The target is barstar, the barnase inhibitor, from Thauera.

Target sequence: MTSHRPHAMREVRIDLAGCTDKAGVLERFATALRFPDWFGHNWDALADALCDLSWLPTPACRIVLSRPSALRAADPEVFATLLEILDDSAGYWAGVGVGFSCEIEENGRSGSDATPPASPFSGR

Starting minibinder sequence: NPPPISLEEMERLTAQWQEENAAILDSLKAQLKEAYKSGDDEARKRARREIRELYEKFYKSILPQ

Predicted structure:
Amino acid sequence: MTSHRPHAMREVRIDLAGCTDKAGVLERFATALRFPDWFGHNWDALADALCDLSWLPTPACRIVLSRPSALRAADPEVFATLLEILDDSAGYWAGVGVGFSCEIEENGRSGSDATPPASPFSGR
Amino acid sequence: NPPPISLEEMERLTAQWQEENAAILDSLKAQLKEAYKSGDDEARKRARREIRELYEKFYKSILPQ
Repeated sequence: MTSHRPHAMREVRIDLAGCTDKAGVLERFATALRFPDWFGHNWDALADALCDLSWLPTPACRIVLSRPSALRAADPEVFATLLEILDDSAGYWAGVGVGFSCEIEENGRSGSDATPPASPFSGR
Repeated sequence: NPPPISLEEMERLTAQWQEENAAILDSLKAQLKEAYKSGDDEARKRARREIRELYEKFYKSILPQ
């Protein structure tokens, strides 16, 4: 039994429905996480922002990416890059001791035995 | 076992800490803004790293080890 408990985390839902490209991903993250006006709208800026989050009341976030199918189909490289950045950010915050995680929520429907999709995030 | 820090308590501690360190944080934000305008990637990374290190020290001071 540990003598300390983790702090509370904010759930941040980022819906990727209809999202097909990098610009759409960056805009949805900027909106959901309330990125500052200086946000550069590129991968380096996203990575920096996800390992900062100082404009939020707390950096402790559980990110839920919902409905990624359009993005995965239209631009699998962008989707893979996004997942790598999120995984790297989770590693950073784990080292700090702050809870930070990301999970994928398909359409919220899973009534079949279909093989789970291969995910670079979960395969690491 | 102490209770976990609530979102409200974390927000309060963060705001207080930010006020106590406003001079250095404002200076680093200004450096970051200038690096962004000039496209100076090295300056941007340095300012980001310094900001990150200040917050990391703070979070480690208020969160479980």

All structures and binding outcomes here are computed predictions, not measurements.

## Variant 1

The binder receives I5D and K60Y. Its loop residue I5 grazes target H7 and A8, and K60, in helix 2, rests on target V96. In this variant, the predicted interaction is weakened. No reliable pose emerges, so contacts cannot explain the loss. The starting design remains the running best.

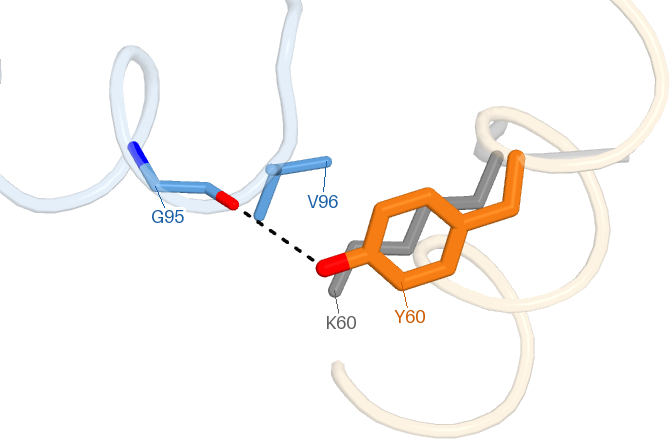
K60Y near target G95 and V96, with the old side chain gray, the new one orange and target residues blue. Each close-up shows one of several predicted models, with close polar atoms joined by dashes; some don't hold up in repeat predictions, and the text doesn't count them.

## Variant 2

T14I and K29H both alter binder helix 1, where T14 brushes target P57 and K29 has no lasting contact. Set against the running best, this variant has superior predicted binding. I14 packs against target T58, H29 hydrogen-bonds to target S54, and binder E56 gains a hydrogen bond to target Y92. Either the nonpolar packing or the new bonds could be responsible. Both swaps are carried forward.

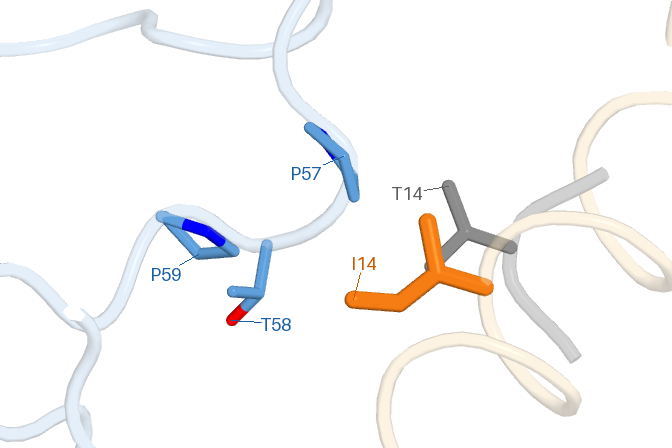
T14I beside target P57, T58 and P59.

## Variant 3

Next come E11Y, E56Y and K60I. Binder E11, in helix 1, forms a salt bridge with target R10 and lies against P57 and T58. Binder E56 contacts target Y92 and V96, while K60 skims target G95 and V96. When these swaps are modeled, the complex is greatly destabilized. The pose is uncertain, but removing the salt bridge is one plausible cause.

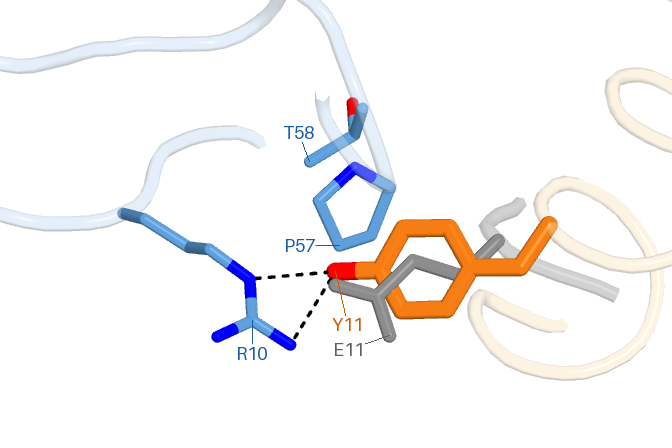
E11Y beside target R10, P57 and T58.

## Variant 4

Q16E and L32V change binder helix 1, and Y55Q changes helix 2. Q16 has no stable partner, L32 leans on target W38, and Y55 on target S54. In this variant, the predicted interaction is greatly strengthened.

Q55 hydrogen-bonds to target Y92 and the backbone of target D52, V32 still meets W38, and E16 stays free. Binder Q18 gains a bond to the target L56 backbone and binder H29 engages target W38 and D52, although binder E56 leaves Y92. The slimmer, polar glutamine may let the helices settle better, but its contribution is not isolated. All three swaps join the running best.

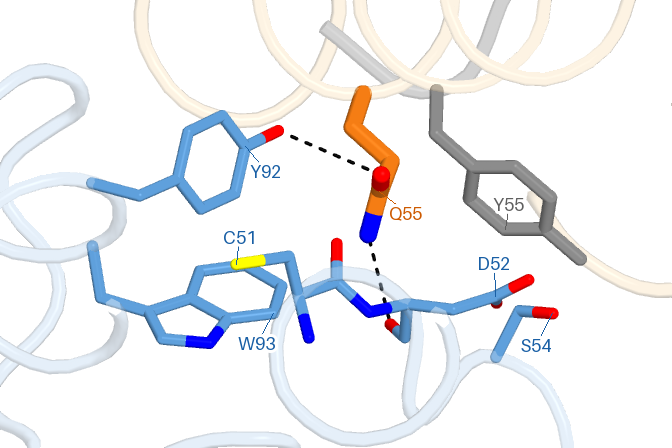
Y55Q among target D52, S54 and Y92.

## Variant 5

This variant pairs E11A with Y59F. Binder E11 now forms salt bridges with target R10 and R124, while Y59, in helix 2, sits on a hydrophobic patch of target P59, W93, V96 and V98. Compared with the running best, predicted binding is far inferior. F59 covers the same patch, but A11 touches only target P57. The lost salt bridges are the likelier cause, though the tyrosine hydroxyl may also matter.

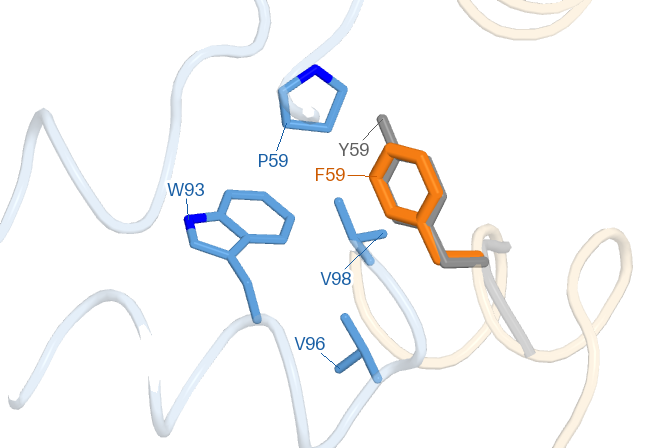
Y59F against target P59, W93, V96 and V98.

## Variant 6

P3Y replaces a free binder loop residue, and Y59A replaces the ring on the hydrophobic patch. With these swaps, the modeled complex is strongly destabilized. Y3 finds no partner, A59 reaches only target V96, and the binder shifts, losing E11's packing on target P57 and T58. Alanine is probably too small to anchor this end.

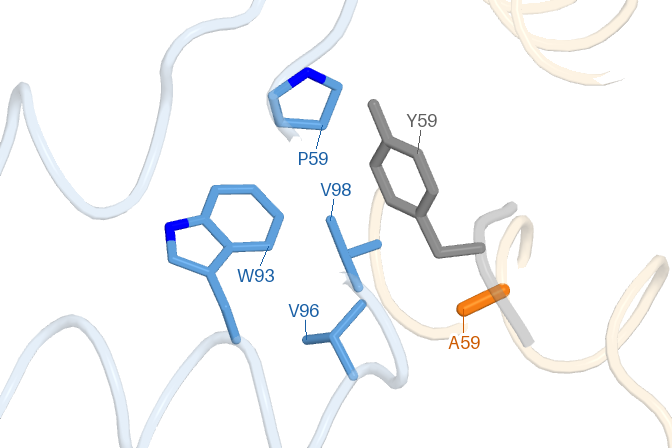
Y59A facing target P59, W93, V96 and V98.

## Variant 7

N1V and P3E alter binder loop positions without lasting contacts, and R52F replaces a helix 2 residue lying on target Y92. In this variant, the predicted interaction is preserved. V1 and E3 remain free, while F52 meets target Y92 and V96. A ring can apparently stand in for arginine's long side chain here, but the running best is unchanged.

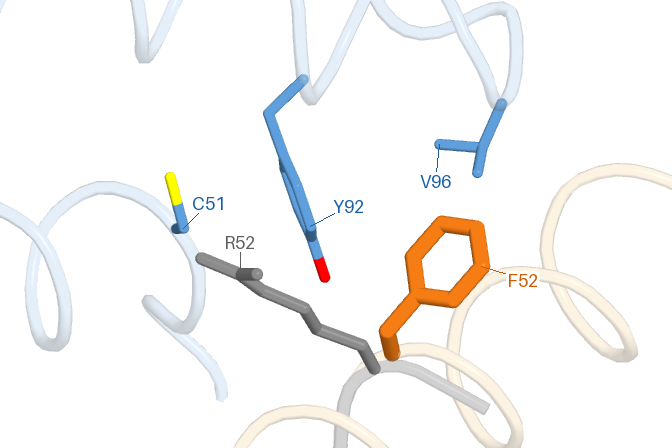
R52F near target C51, Y92 and V96.

## Variant 8

N1S changes the binder's free first residue, and I51Y a helix 2 residue that grazes target D52. Against the running best, predicted binding is inferior. S1 stays free, while Y51 presses on D52 and hydrogen-bonds to target S54. However, binder Q18 loses its bond to target L56, and binder K60 leaves target V96. Accommodating the ring may cost more than its contacts return.

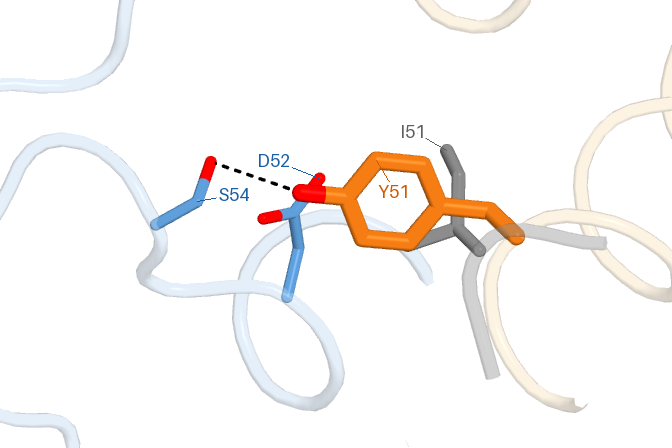
I51Y beside target D52 and S54.

## Variant 9

The swaps are L25Q, R44K and Y59A. Binder L25 brushes target S54 from helix 1, R44 forms salt bridges from helix 2 to target D44 and D48, and Y59 covers the hydrophobic patch. When they are modeled, the complex is destabilized. Q25 still brushes S54, K44 holds neither aspartate, and A59 keeps only target V96. New contacts from binder I5 to target R5, H7 and A8 may soften these losses.

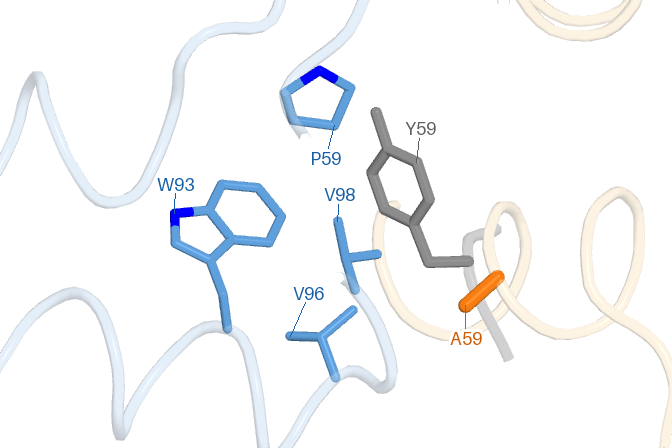
Y59A with target P59, W93, V96 and V98.

## Variant 10

L7V alters a binder helix 1 residue resting on target A8 and R10, and I51M one that just reaches target D52. The predicted interaction is essentially preserved. V7 keeps only A8, while M51 packs against D52. A small loss and gain may cancel, or neither may matter much. Neither swap is kept.

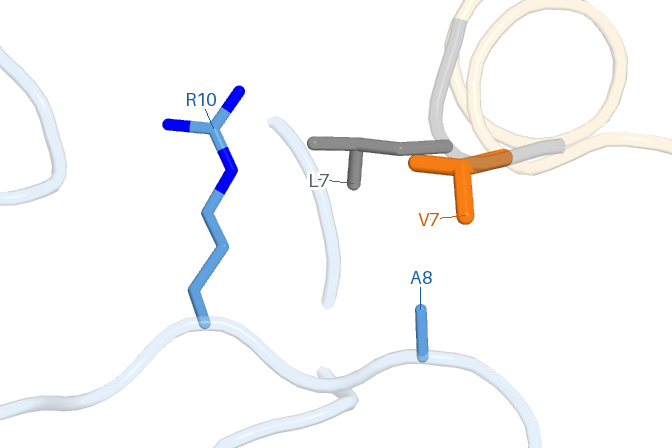
L7V beside target A8 and R10.

## Variant 11

E11Y, Q18Y and Y36K span binder helix 1. E11 pairs with target R10 and R124, and Q18 bonds to the target backbone at S54 and L56. Y36 lies across target W38, F39, G40 and A45 and hydrogen-bonds to target D48. Predicted binding proves far inferior to that of the running best. With no trustworthy pose and three well-connected residues replaced, the loss cannot be apportioned.

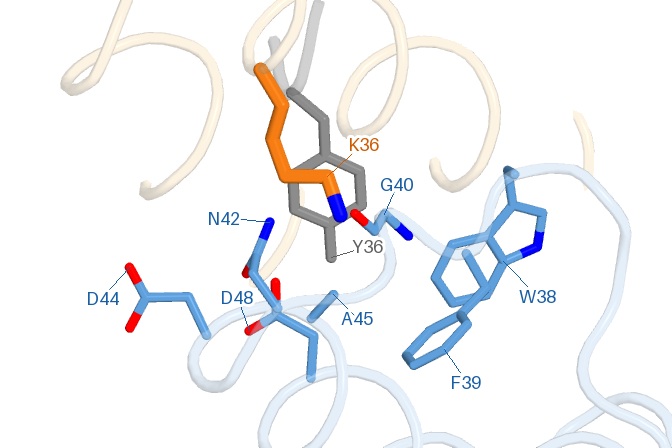
Y36K, laid onto the earlier design's pose, near target W38, F39, G40, A45 and D48.

## Variant 12

This variant combines E11W, K33R and Y36I. Binder E11 pairs with the target arginines, while binder K33 and Y36 both lean on target W38. Once modeled, the complex is greatly destabilized, and no dependable pose is found. K33R conserves charge, so suspicion falls more on losing the glutamate's charge or the tyrosine's ring and hydroxyl.

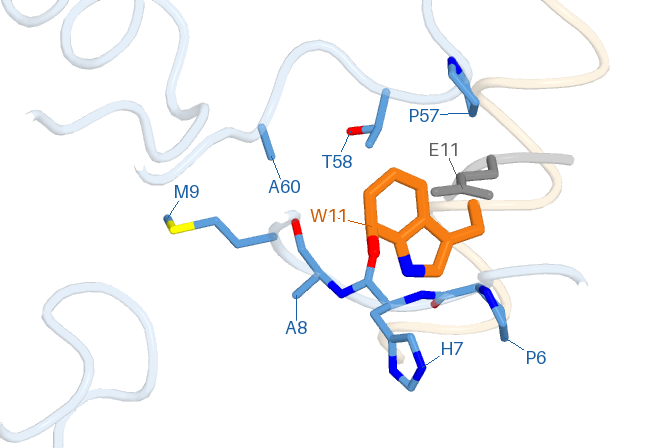
E11W near target A8, P57 and T58.

## Variant 13

Here the swaps are E11R, I51E and R52Y. Binder E11 bridges target R10 and R124, I51 skims target D52, and R52 lies on target Y92. In this variant, the predicted interaction is greatly weakened. Y52 keeps Y92, but R11 retains only target P57, and E51 puts a negative charge beside D52. Mismatched charges at both sites are a likely explanation.

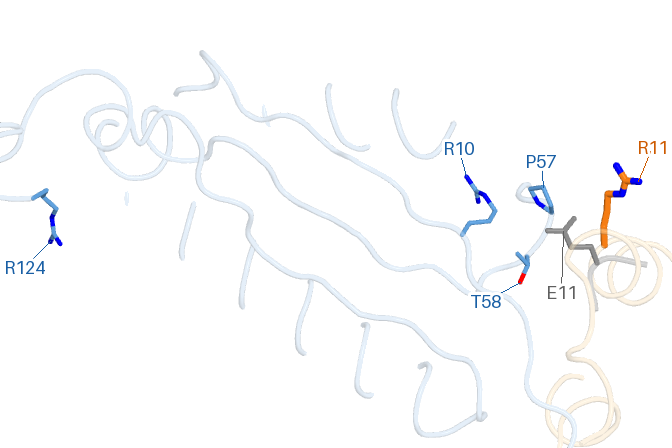
E11R among target R10, P57, T58 and R124.

## Variant 14

I5W, Y59W and K60V come together. Binder I5 loosely touches target R5 through A8, Y59 covers the hydrophobic patch, and K60 rests on target V96. Predicted binding is indistinguishable from that of the running best, which stays. W5 grazes target P6, V60 has no lasting contact, and W59 meets target P59, V96 and V98. The patch seems to accept another large aromatic residue.

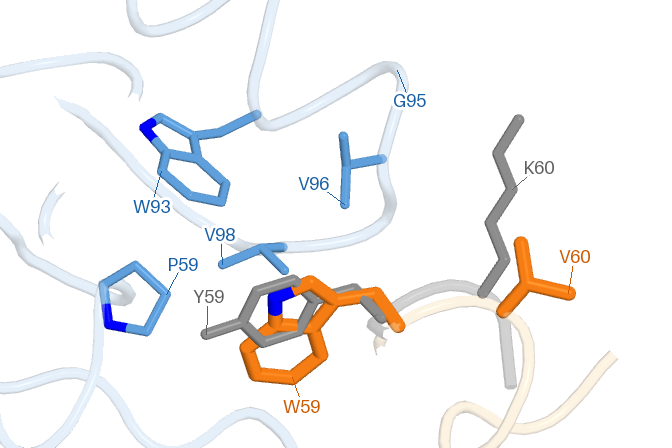
Y59W and K60V near target P59, W93, V96 and V98.

## Variant 15

R44H, R52W and Y59I run along binder helix 2. R44 pairs with target D44 and D48, R52 touches target Y92, and Y59 occupies the hydrophobic patch. When these swaps are modeled, the complex is strongly destabilized. H44 hydrogen-bonds to D48 without salt bridges, W52 stays on Y92, and I59 loses target P59 and W93. Weaker charge pairing and poorer coverage may both contribute.

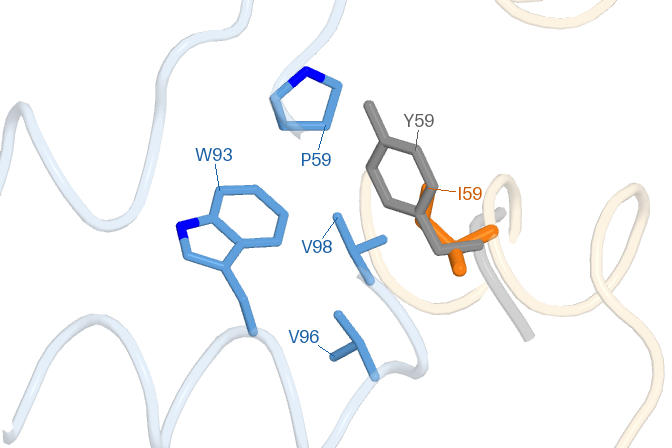
Y59I facing target P59, W93, V96 and V98.

## Variant 16

The binder receives I14F, R48H and R52M. I14 rests on target P57 and T58, and R52 on target Y92. R48, in helix 2, forms salt bridges with target D48 and D52 and bonds to the target backbone. The predicted interaction is greatly weakened. F14 adds target S54 and P59, and M52 keeps Y92, but H48 merely lies against D48. Histidine, shorter and mostly neutral, probably cannot sustain arginine's network.

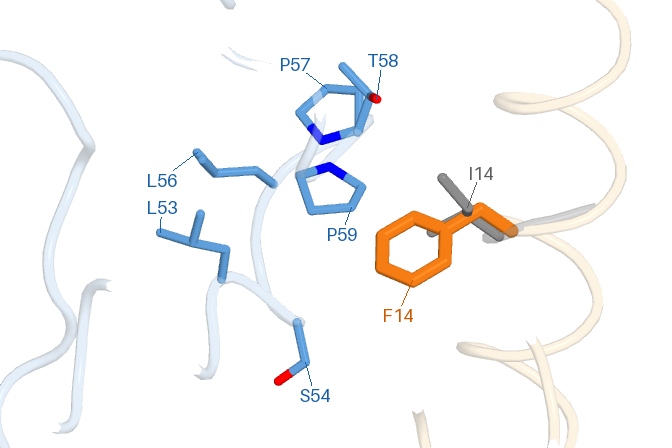
I14F among target S54, P57, T58 and P59.

## Variant 17

This variant carries K33P, R44T and P64E. Binder K33 touches target W38, R44 pairs with target D44 and D48, and P64 is free in the tail. Set against the running best, its predicted binding is inferior. E64 hydrogen-bonds to target T2 and P33 keeps W38, but T44 hardly reaches D48, and binder Y36 leaves target W38 and G40. Lost salt bridges and a proline straining helix 1 may outweigh the tail's gain.

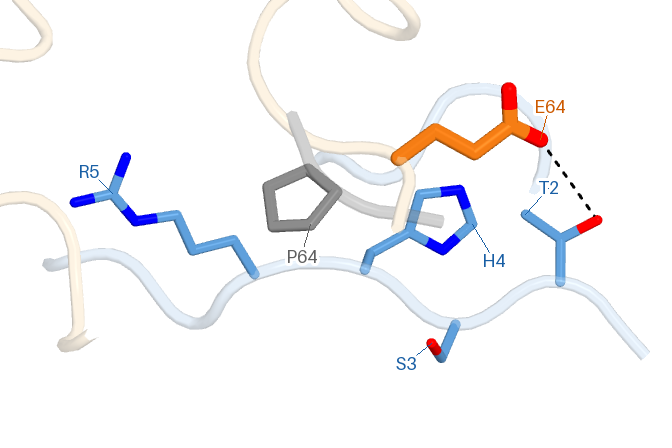
P64E near target T2, S3, H4 and R5.

## Variant 18

I14T restores the binder's original threonine where isoleucine meets target P57 and T58, and Y59L replaces the ring on the hydrophobic patch. The modeled complex is greatly destabilized. T14 hydrogen-bonds to the P57 backbone, while L59 touches only target P59. Hydrophobicity alone seems insufficient without a ring's breadth.

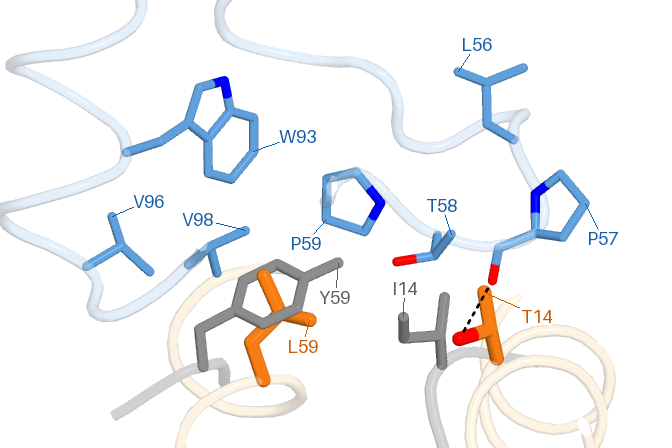
Y59L and I14T near target P57, T58, P59, W93 and V96.

## Variant 19

M10F accompanies I14T in binder helix 1. M10 lies on target H7, and I14 on target P57 and T58. In this variant, the predicted interaction is preserved. T14 only skims target L56 and P57, while F10 reaches target T58 and P59. Phenylalanine may replace the lost packing, or isoleucine may contribute little. Neither swap is kept.

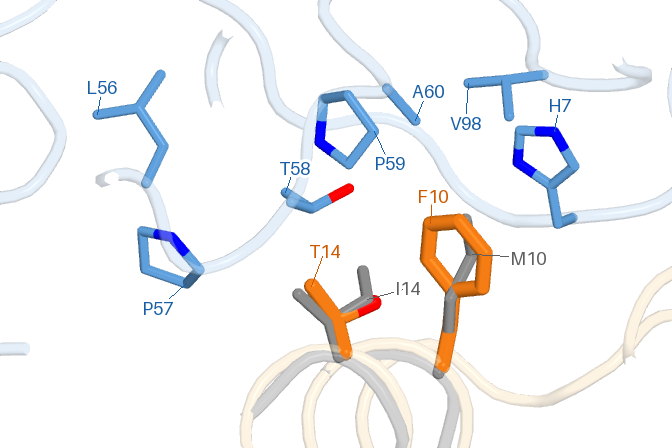
M10F and I14T near target H7, P57, T58 and P59.

## The resulting design

The overall best is variant 4, carrying T14I, Q16E, K29H, L32V and Y55Q. Its predicted binding is far better than the starting design's.

Final sequence: NPPPISLEEMERLIAEWQEENAAILDSLHAQVKEAYKSGDDEARKRARREIRELQEKFYKSILPQ

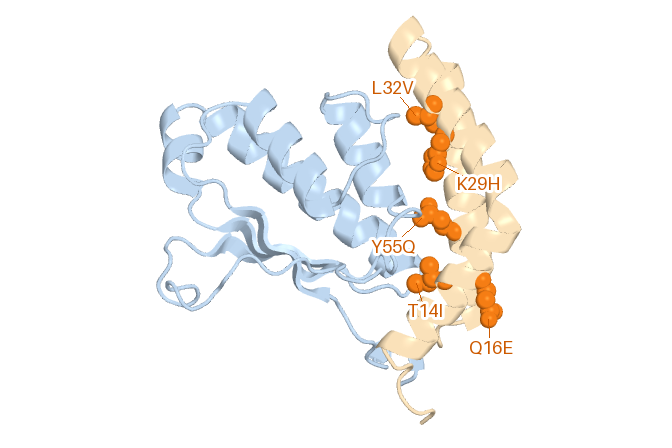
The whole final complex, with the target pale blue, the binder pale orange and side chains that differ from the start as orange spheres.

The predictions favor a binder that matches the target's charges and covers its hydrophobic patch, though each position's role is inferred from combined swaps. Binder position 11 favors glutamate, facing target R10 and R124: every variant replacing it fares far worse. Binder positions 44 and 48 favor arginine, facing target D44, D48 and D52. Binder position 59 favors a large aromatic residue, tyrosine or tryptophan, over the patch around target P59, V96 and V98.

Around these anchors, the favored binder keeps Y36 against target W38, places hydrogen-bonding Q18, H29 and Q55 along target D52, S54, L56 and Y92, and packs with modest nonpolar residues at 14 and 32. Binder positions 1, 3 and 52 appear more forgiving. The predictions argue against like charges opposite target R10 or D52, small or aliphatic residues at binder 59 and, more tentatively, a bulky ring at binder 51 or proline at 33. Extra contacts elsewhere do not appear to repay the loss of an anchor.